Notes on a minibinder for a dinitrogenase iron-molybdenum cofactor biosynthesis domain-containing protein

The surface covered by the binder combined a nonpolar patch of methionine, valine, phenylalanine and tryptophan with several acidic side chains. It spanned strands, loops and helices of the target, a dinitrogenase iron-molybdenum cofactor biosynthesis domain-containing protein. All structures here were modelled, so every effect on binding is a prediction, not a measurement.

Target sequence: MKVCIPTEGEGGIDAPVGQHFGRVPTYTIVDLDTNEVEVTQNTSEHMGGVGLPPEFISKTGTHVMLCGGLGPKAVTMFEQFGIDVFVGAAGTVRDAIEAWQQGKLMEATDENACREHRHH

Starting binder, 82 residues: EEEELERLYEEAEREARREGYAVVRRRRGGRWRGLYITPRGEEHGPSRRLLRLLIRLARILSRRPRRSTLYVPRSFLEAAAQ

Predicted structure:
């Protein structure tokens, strides 16, 4: 099972979780069966590339996304791609995965999605 | 039948935790929508009791129209295939 975390800088297991899931330089993907860590550059349109972040992430084989928060449009897109999203991730990638495994993160829904766009 | 599904989710969660797995609940509106069972380290596959619970749970979920989540470690898939 692959878990994706948006990350600052060069990414990796000890990289900070990015504040906006689509406006980060990298995505860090952890395979929980093998403990392999993969870092992928964010080439989506939010970083000057093409394609929306949920579509880009769907092509990585990700089953679960852990992020700080996201908007309701993004929640809908992840659901269309069959990706479950959890919010409230903070600290490093390692911290986010541990919090998720302890049941401390909430699943993103239309009702709890971030509705403010001022937080860049 | 909805009550049976919730009892199976709770029982599977309890058994998987007892066997040392991390368990994450997927819930919406106070109802179970899925379960992730993940390794915390080296693991040796499920007990027969846990495997039977998960197979029963998977059968119920396969008949439902809404997407539900049941993610298990690779060793569980291998055990179910035998």
């Amino acid at each position: 099972m692959k878990v994706c975390i948006p990350t600052e800088g060069e990414g990796g297991i000890d990289a900070p979780v990015g504040q906006h899931f689509g406006r980060v330089p990298t995505y860090t993907i952890v395979d929980l069966d093998t403990n392999e860590v993969e870092v992928t550059q964010n080439t989506s349109e939010h970083m000057g590339g093409v394609g929306l972040p949920p579509e880009f992430i769907s092509k990585t084989g990700t089953h679960v996304m852990l992020c700080g928060g996201l908007g309701p449009k993004a929640v809908t897109m992840f659901e269309q791609f069959g990706i479950d999203v959890f919010v409230g991730a903070a600290g490093t990638v390692r911290d986010a995965i541990e919090a998720w495994q302890q049941g401390k993160l909430m699943e993103a829904t239309d009702e709890n999605a971030c509705r403010e766009h001022r937080h860049h | 039948e909805e009550e049976e599904l919730e009892r199976l989710y709770e029982e599977a969660e309890r058994e998987a935790r007892r066997e040392g797995y991390a368990v994450v609940r997927r819930r919406r509106g106070g109802r179970w929508r899925g379960l992730y069972i993940t390794p915390r380290g080296e693991e040796h596959g499920p007990s027969r009791r846990l495997l039977r619970l998960l197979i029963r749970l998977a059968r119920i979920l396969s008949r439902r129209p809404r997407r539900s989540t049941l993610y298990v470690p690779r060793s569980f898939l291998e055990a179910a295939a035998q």

At the start, binder Val24 and Tyr36 covered the patch formed by target Met1, Val64, Phe86 and Trp100. Binder Arg26, Arg28 and Arg67 made salt bridges among the target's Glu79, Asp84 and Glu107. All mutations were made in the binder.

The first mutant had valine in place of Ala12, which had no stable target contact, and arginine in place of Tyr71, which lay against target Met1 and His63. After these mutations, the binder was predicted to bind tighter, and it became the running best. Arg71 stayed against target His63, and Val12 remained outside the interface. Binder Thr38 gained target Met1, while binder Arg67 lost its hold on target Gly82 and Asp84. Arginine may have suited the acidic surroundings, but neither mutation was tested alone.

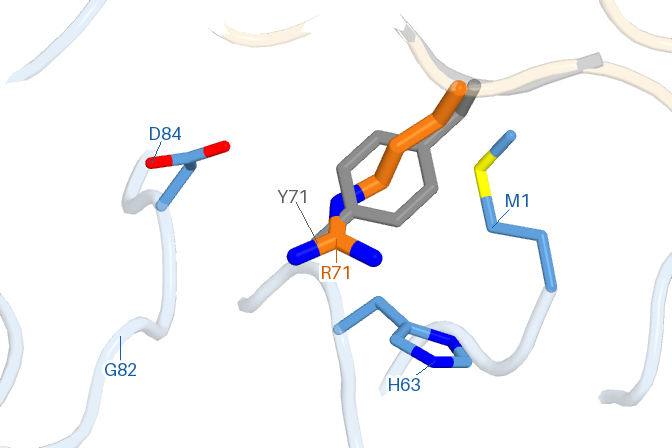
Arginine (orange) in place of binder Tyr71 (gray), with target Met1, His63, Gly82 and Asp84 in blue. Dashes in these pictures mark polar contacts in a single prediction; the text counts only contacts that most of the models share.

Next came phenylalanine in place of Arg28, which formed salt bridges with target Glu79 and Glu107, and lysine in place of Arg74, whose backbone hydrogen-bonded to target Asp33. In the running best, this pair seemed unfavorable to predicted binding and was dropped. Lys74 kept the backbone bond, but Phe28 found no lasting partner. An aromatic hydrocarbon was probably a poor match for that acidic edge.

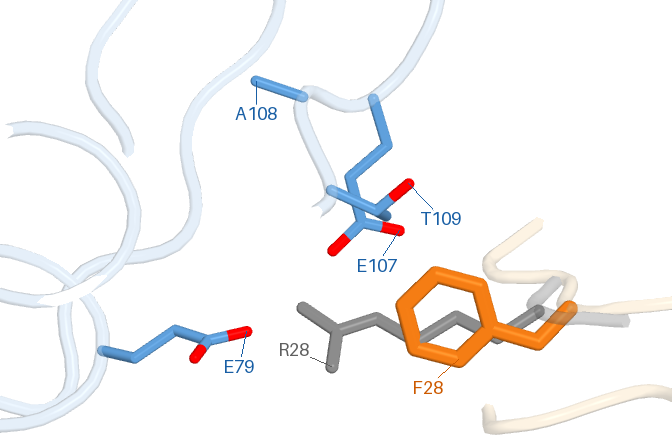
Phenylalanine in place of binder Arg28, with target Glu79, Glu107 and Thr109.

Serine went in place of Val24, which rested on target Trp100 and Gln101, and isoleucine in place of Arg71, which touched target His63. For this mutant, computed affinity declined sharply, and the running best stood. No reliable bound arrangement emerged, so new contacts could not be read. A small polar serine may have covered the tryptophan poorly, though the isoleucine could also have been responsible.

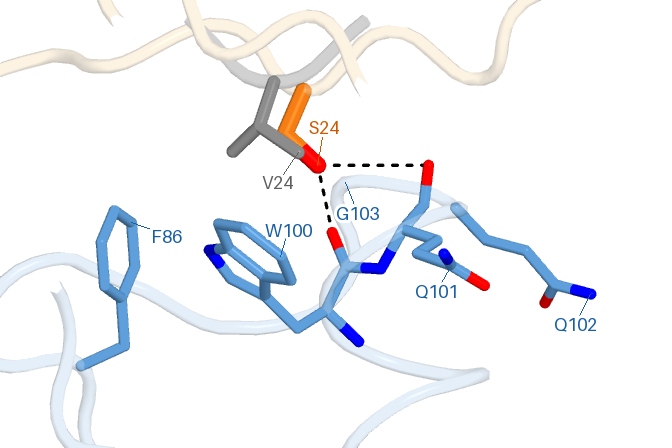
Serine in place of binder Val24, with target Phe86, Trp100 and Gln101.

Another mutant had tyrosine in place of Arg26 and tryptophan in place of Tyr36. The arginine had paired with target Asp84 and Glu107, while Tyr36 had covered the nonpolar patch and hydrogen-bonded to Asp84. Relative to the running best, modelled binding deteriorated greatly, and the pair was set aside. The binder could not be placed with confidence, so contacts offered no explanation.

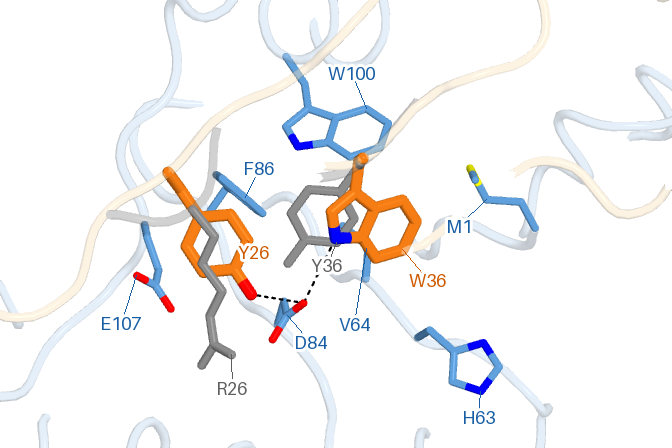
Tryptophan in place of binder Tyr36 and tyrosine in place of Arg26, with target Asp84, Phe86, Trp100 and Glu107.

Proline was put in place of Ala22, a loop residue against target Gln101, and glutamine in place of Arg27, which grazed target Glu107. After these mutations, the binder was expected to bind tighter, and both were carried forward. Their own contacts were unchanged, but binder Thr38 now leaned on target Gln101, binder Pro39 met target Asp33, and binder Arg71 hydrogen-bonded to target His63. Proline may have stiffened the loop and settled the fit, although its share was not isolated.

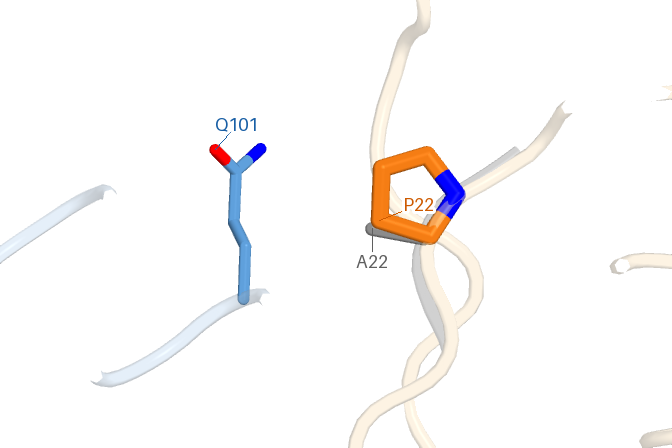
Proline in place of binder Ala22, with target Gln101.

The next mutant carried aspartate in place of Arg28 and methionine in place of Arg67, which had brushed target Thr109 and Gly82, respectively. Placed in the running best, these appeared unfavorable to computed binding and were not kept. Neither new residue held a contact, and binder Thr69 lost its hydrogen bond to target Asp84. Making the binder more negative beside an acidic surface plausibly cost attraction.

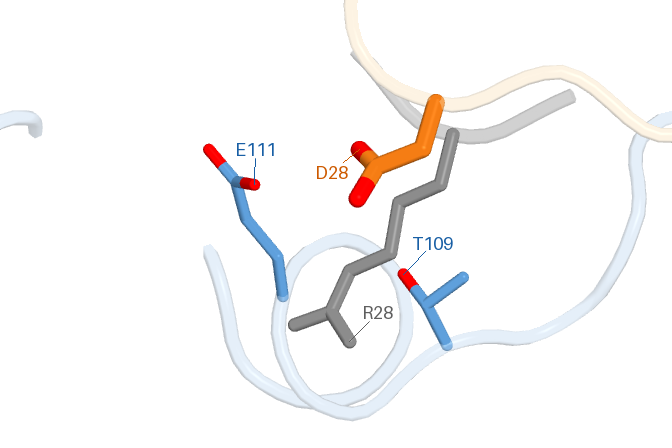
Aspartate in place of binder Arg28, with target Thr109 and Glu111.

Glutamate went in place of Arg25, which skimmed target Phe86, and histidine in place of Arg26, the salt-bridge partner of target Asp84 and Glu107. For this mutant, predicted affinity fell steeply, and it was discarded. Glu25 had no stable contact. His26 touched target Phe86 and hydrogen-bonded to Glu107 but no longer engaged Asp84, and binder Tyr36 lost target Met1. Both the release of Asp84 and the added negative charge could have contributed.

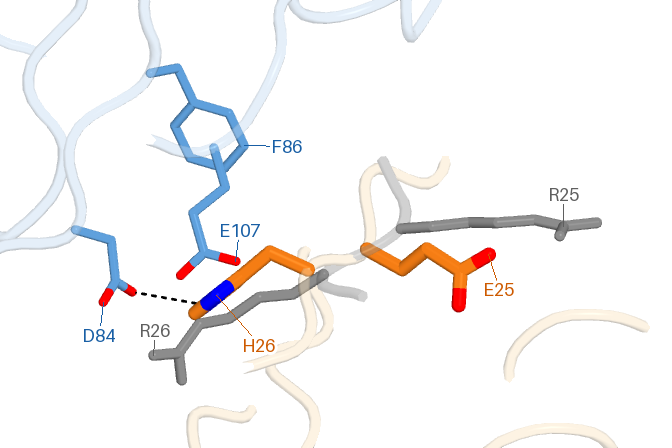
Histidine in place of binder Arg26 and glutamate in place of Arg25, with target Asp84, Phe86 and Glu107.

Valine was tried in place of Pro22, beside target Gln101, with threonine in place of Tyr36, which spanned the nonpolar patch and target Asp84. Against the running best, predicted binding deteriorated severely, so neither was retained. Val22 still touched Gln101, but Thr36 reached only target Met1 and Trp100. Binder Thr69 lost its bond to Asp84, and binder Arg71 traded its hydrogen bond to target His63 for bonds to Gly82 and Asp84. Threonine was probably too small to do the ring's work.

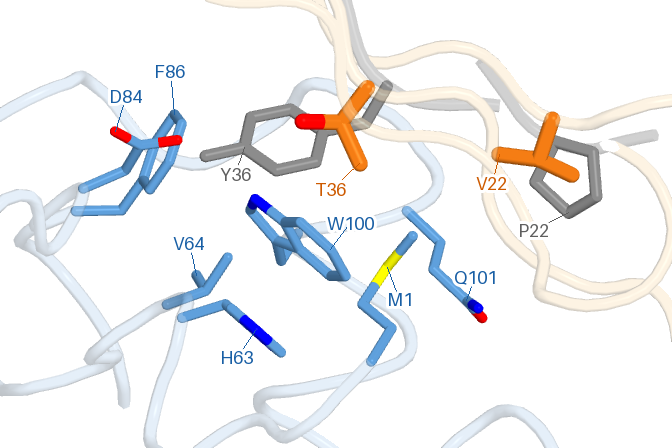
Threonine in place of binder Tyr36 and valine in place of Pro22, with target Met1, Asp84, Trp100 and Gln101.

Then came lysine in place of Arg28, lightly touching target Thr109, and isoleucine in place of Thr69, hydrogen-bonded to target Asp84. After these mutations, the binder was predicted to bind more loosely, and the running best stayed. Lys28 kept the faint contact, while Ile69 only grazed Asp84. A nonpolar group replacing a hydroxyl beside that carboxylate may have been the cost.

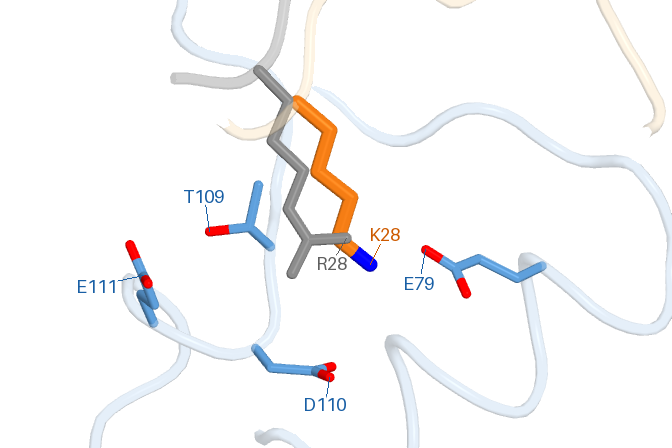
Lysine in place of binder Arg28, with target Glu79, Thr109 and Glu111.

Histidine went in place of Arg28, still grazing target Thr109, and tyrosine in place of Arg74, which held target Asp33. The pair seemed inconsequential for modelled binding and was not adopted. His28 hydrogen-bonded to target Glu107, and Tyr74 preserved the Asp33 contacts. Binder Arg26 and Arg67 gained salt bridges to target Glu79, and Arg67 also to Asp84. The contacts did not explain why these additions brought no gain.

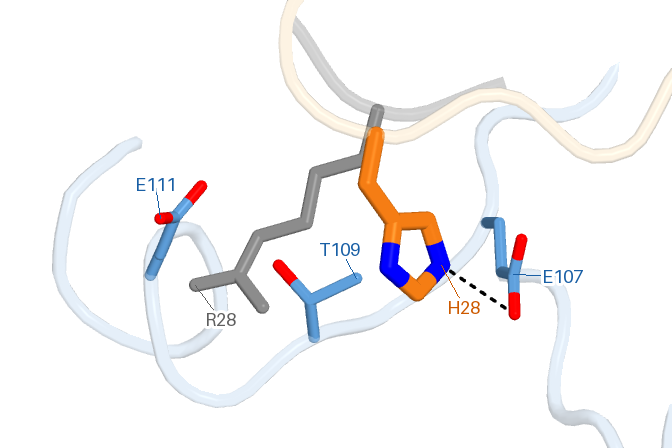
Histidine in place of binder Arg28, with target Glu107, Thr109 and Glu111.

Phenylalanine was put in place of Val23 and tryptophan in place of Arg25, which had only brushed target Gln101 and Phe86, respectively. For this mutant, computed affinity declined greatly, and it was dropped. Both contacts remained marginal, leaving the loss unexplained. The bulky rings might have disturbed the binder strand that presented Val24 and Arg26.

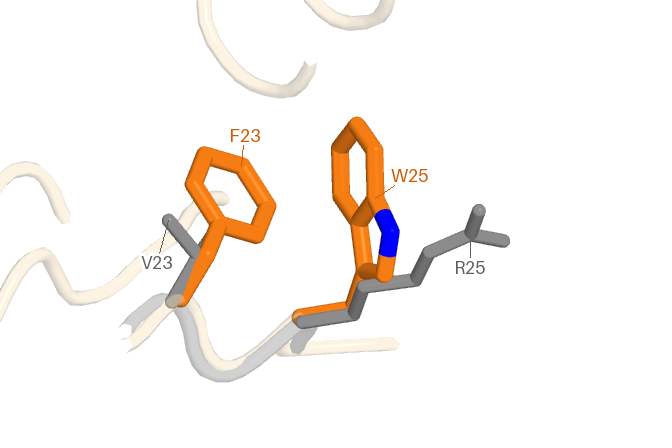
Phenylalanine in place of binder Val23 and tryptophan in place of Arg25.

The following mutant had tryptophan in place of Tyr36, on the nonpolar patch and target Asp84, and valine in place of Ile37, just within reach of target Met1. Relative to the running best, predicted binding improved, and both were kept. Trp36 retained the hydrogen bond to Asp84, gaining target His63 and giving up Phe86, while binder Thr69 and Arg71 lost their hydrogen bonds. The indole plausibly offered a broader face that could still donate a bond, though Val37 may have helped. This suggested that the earlier loss with Trp36 owed more to Tyr26 or to that combination.

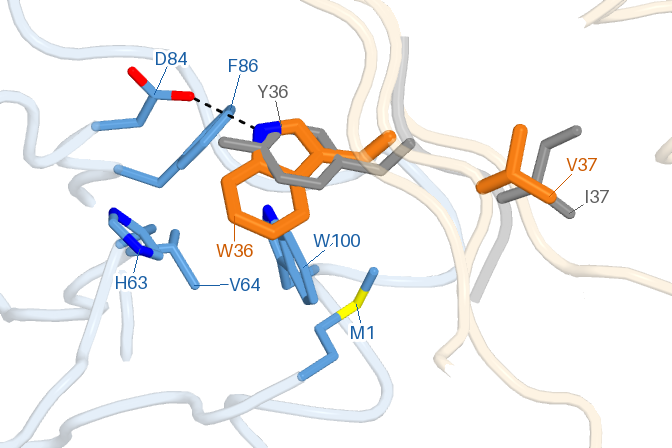
Tryptophan in place of binder Tyr36 and valine in place of Ile37, with target Met1, His63, Val64, Asp84 and Trp100.

Alanine went in place of Val12 and lysine in place of Gln27, neither of which had a lasting target contact. After these mutations, the binder was expected to bind about as before, and the running best was unchanged. The new residues also stayed clear of the target. This hinted that Arg71 had mattered more than Val12 in the first mutant.

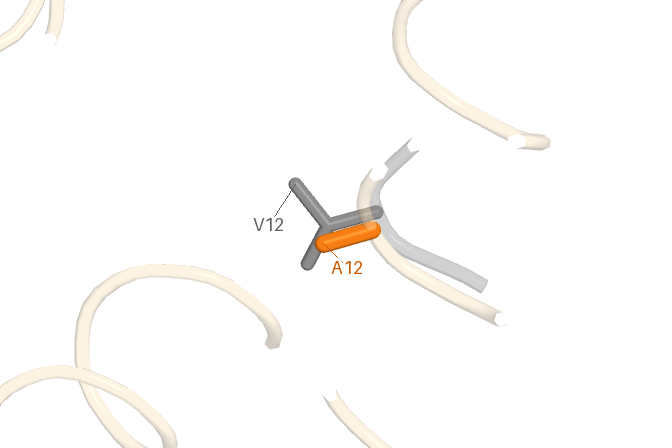
Alanine in place of binder Val12.

Tyrosine was tried in place of Trp32 and proline in place of Glu42, again positions without stable target contacts. In the running best, they seemed unfavorable to predicted binding and were left out. Neither made a new contact, so any cause was probably indirect, perhaps altered packing or loop shape within the binder.

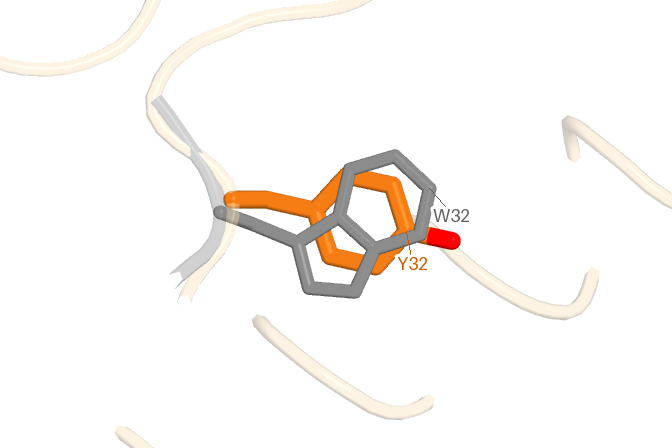
Tyrosine in place of binder Trp32.

Valine went in place of Arg28, now paired with target Glu79 and resting on Thr109, and glycine in place of Arg71, against target His63. For this mutant, modelled affinity declined, and it was not kept. Val28 retained only Thr109, and Gly71 scarcely reached target Met1. Binder Arg26 and Arg67 took up salt bridges with Glu79, apparently without making up for the lost arginines.

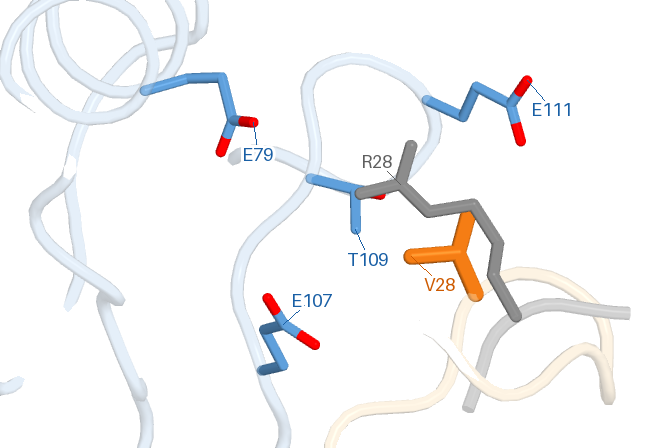
Valine in place of binder Arg28, with target Glu79, Glu107 and Thr109.

Next were lysine in place of Arg71, on target His63, and alanine in place of Arg74, on target Asp33. Compared with the running best, computed binding deteriorated sharply, and both were discarded. Ala74 maintained the Asp33 contacts, whereas Lys71 left His63 and merely brushed target Met1. Positive charge alone may therefore have been insufficient at position 71, although a cost from alanine could not be excluded.

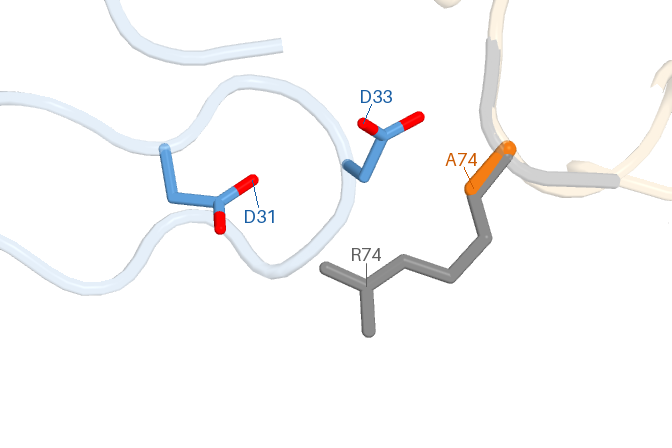
Alanine in place of binder Arg74, with target Asp31 and Asp33.

Glutamine was put in place of both Arg26, which bridged target Asp84 and Glu107, and Arg74, which held target Asp33. After these mutations, the binder was predicted to bind much as before, and the running best stood. Gln26 hydrogen-bonded to both acids and touched target Phe86, while Gln74 kept the Asp33 contacts. Neutral hydrogen bonds seemed able to stand in for the salt bridges.

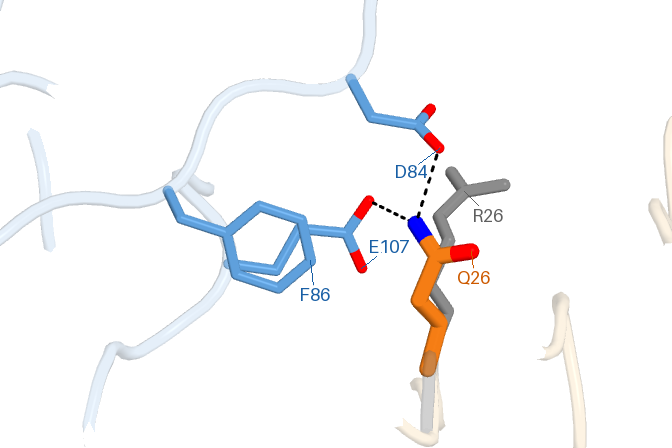
Glutamine in place of binder Arg26, with target Asp84, Phe86 and Glu107.

The best design overall carried Val12, Pro22, Gln27, Trp36, Val37 and Arg71. It was predicted to bind far better than the start, and its interface was modelled with confidence.

Final sequence: EEEELERLYEEVEREARREGYPVVRRQRGGRWRGLWVTPRGEEHGPSRRLLRLLIRLARILSRRPRRSTLRVPRSFLEAAAQ

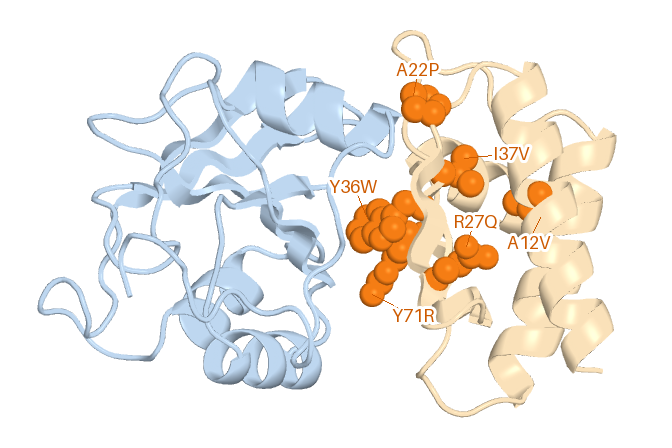
The final complex, with the target pale blue, the binder pale orange and side chains that differ from the start as orange spheres.

The predictions favored a large aromatic hydrogen-bond donor at binder position 36, covering target Met1, Val64 and Trp100 while bonding to Asp84. Around it, they favored binder Val24 on target Phe86 and Trp100, binder Pro22 and Thr38 at target Gln101, and binder Arg71 against target His63. Binder position 26 appeared to need a donor reaching both target Asp84 and Glu107, as arginine and glutamine did. Arginine or histidine suited position 28 at the acidic edge. Position 74 bonded to target Asp33 through its backbone and tolerated tyrosine or glutamine.

Because mutations came in pairs, these individual preferences remained inferences. The predictions argued against shrinking binder residues 36 or 71, putting serine at 24, adding acidic residues to the first strand, placing nonpolar side chains at 28 or 69, and loading 23 and 25 with bulky rings. They also favored leaving binder Trp32 and Glu42 alone, even though neither held the target.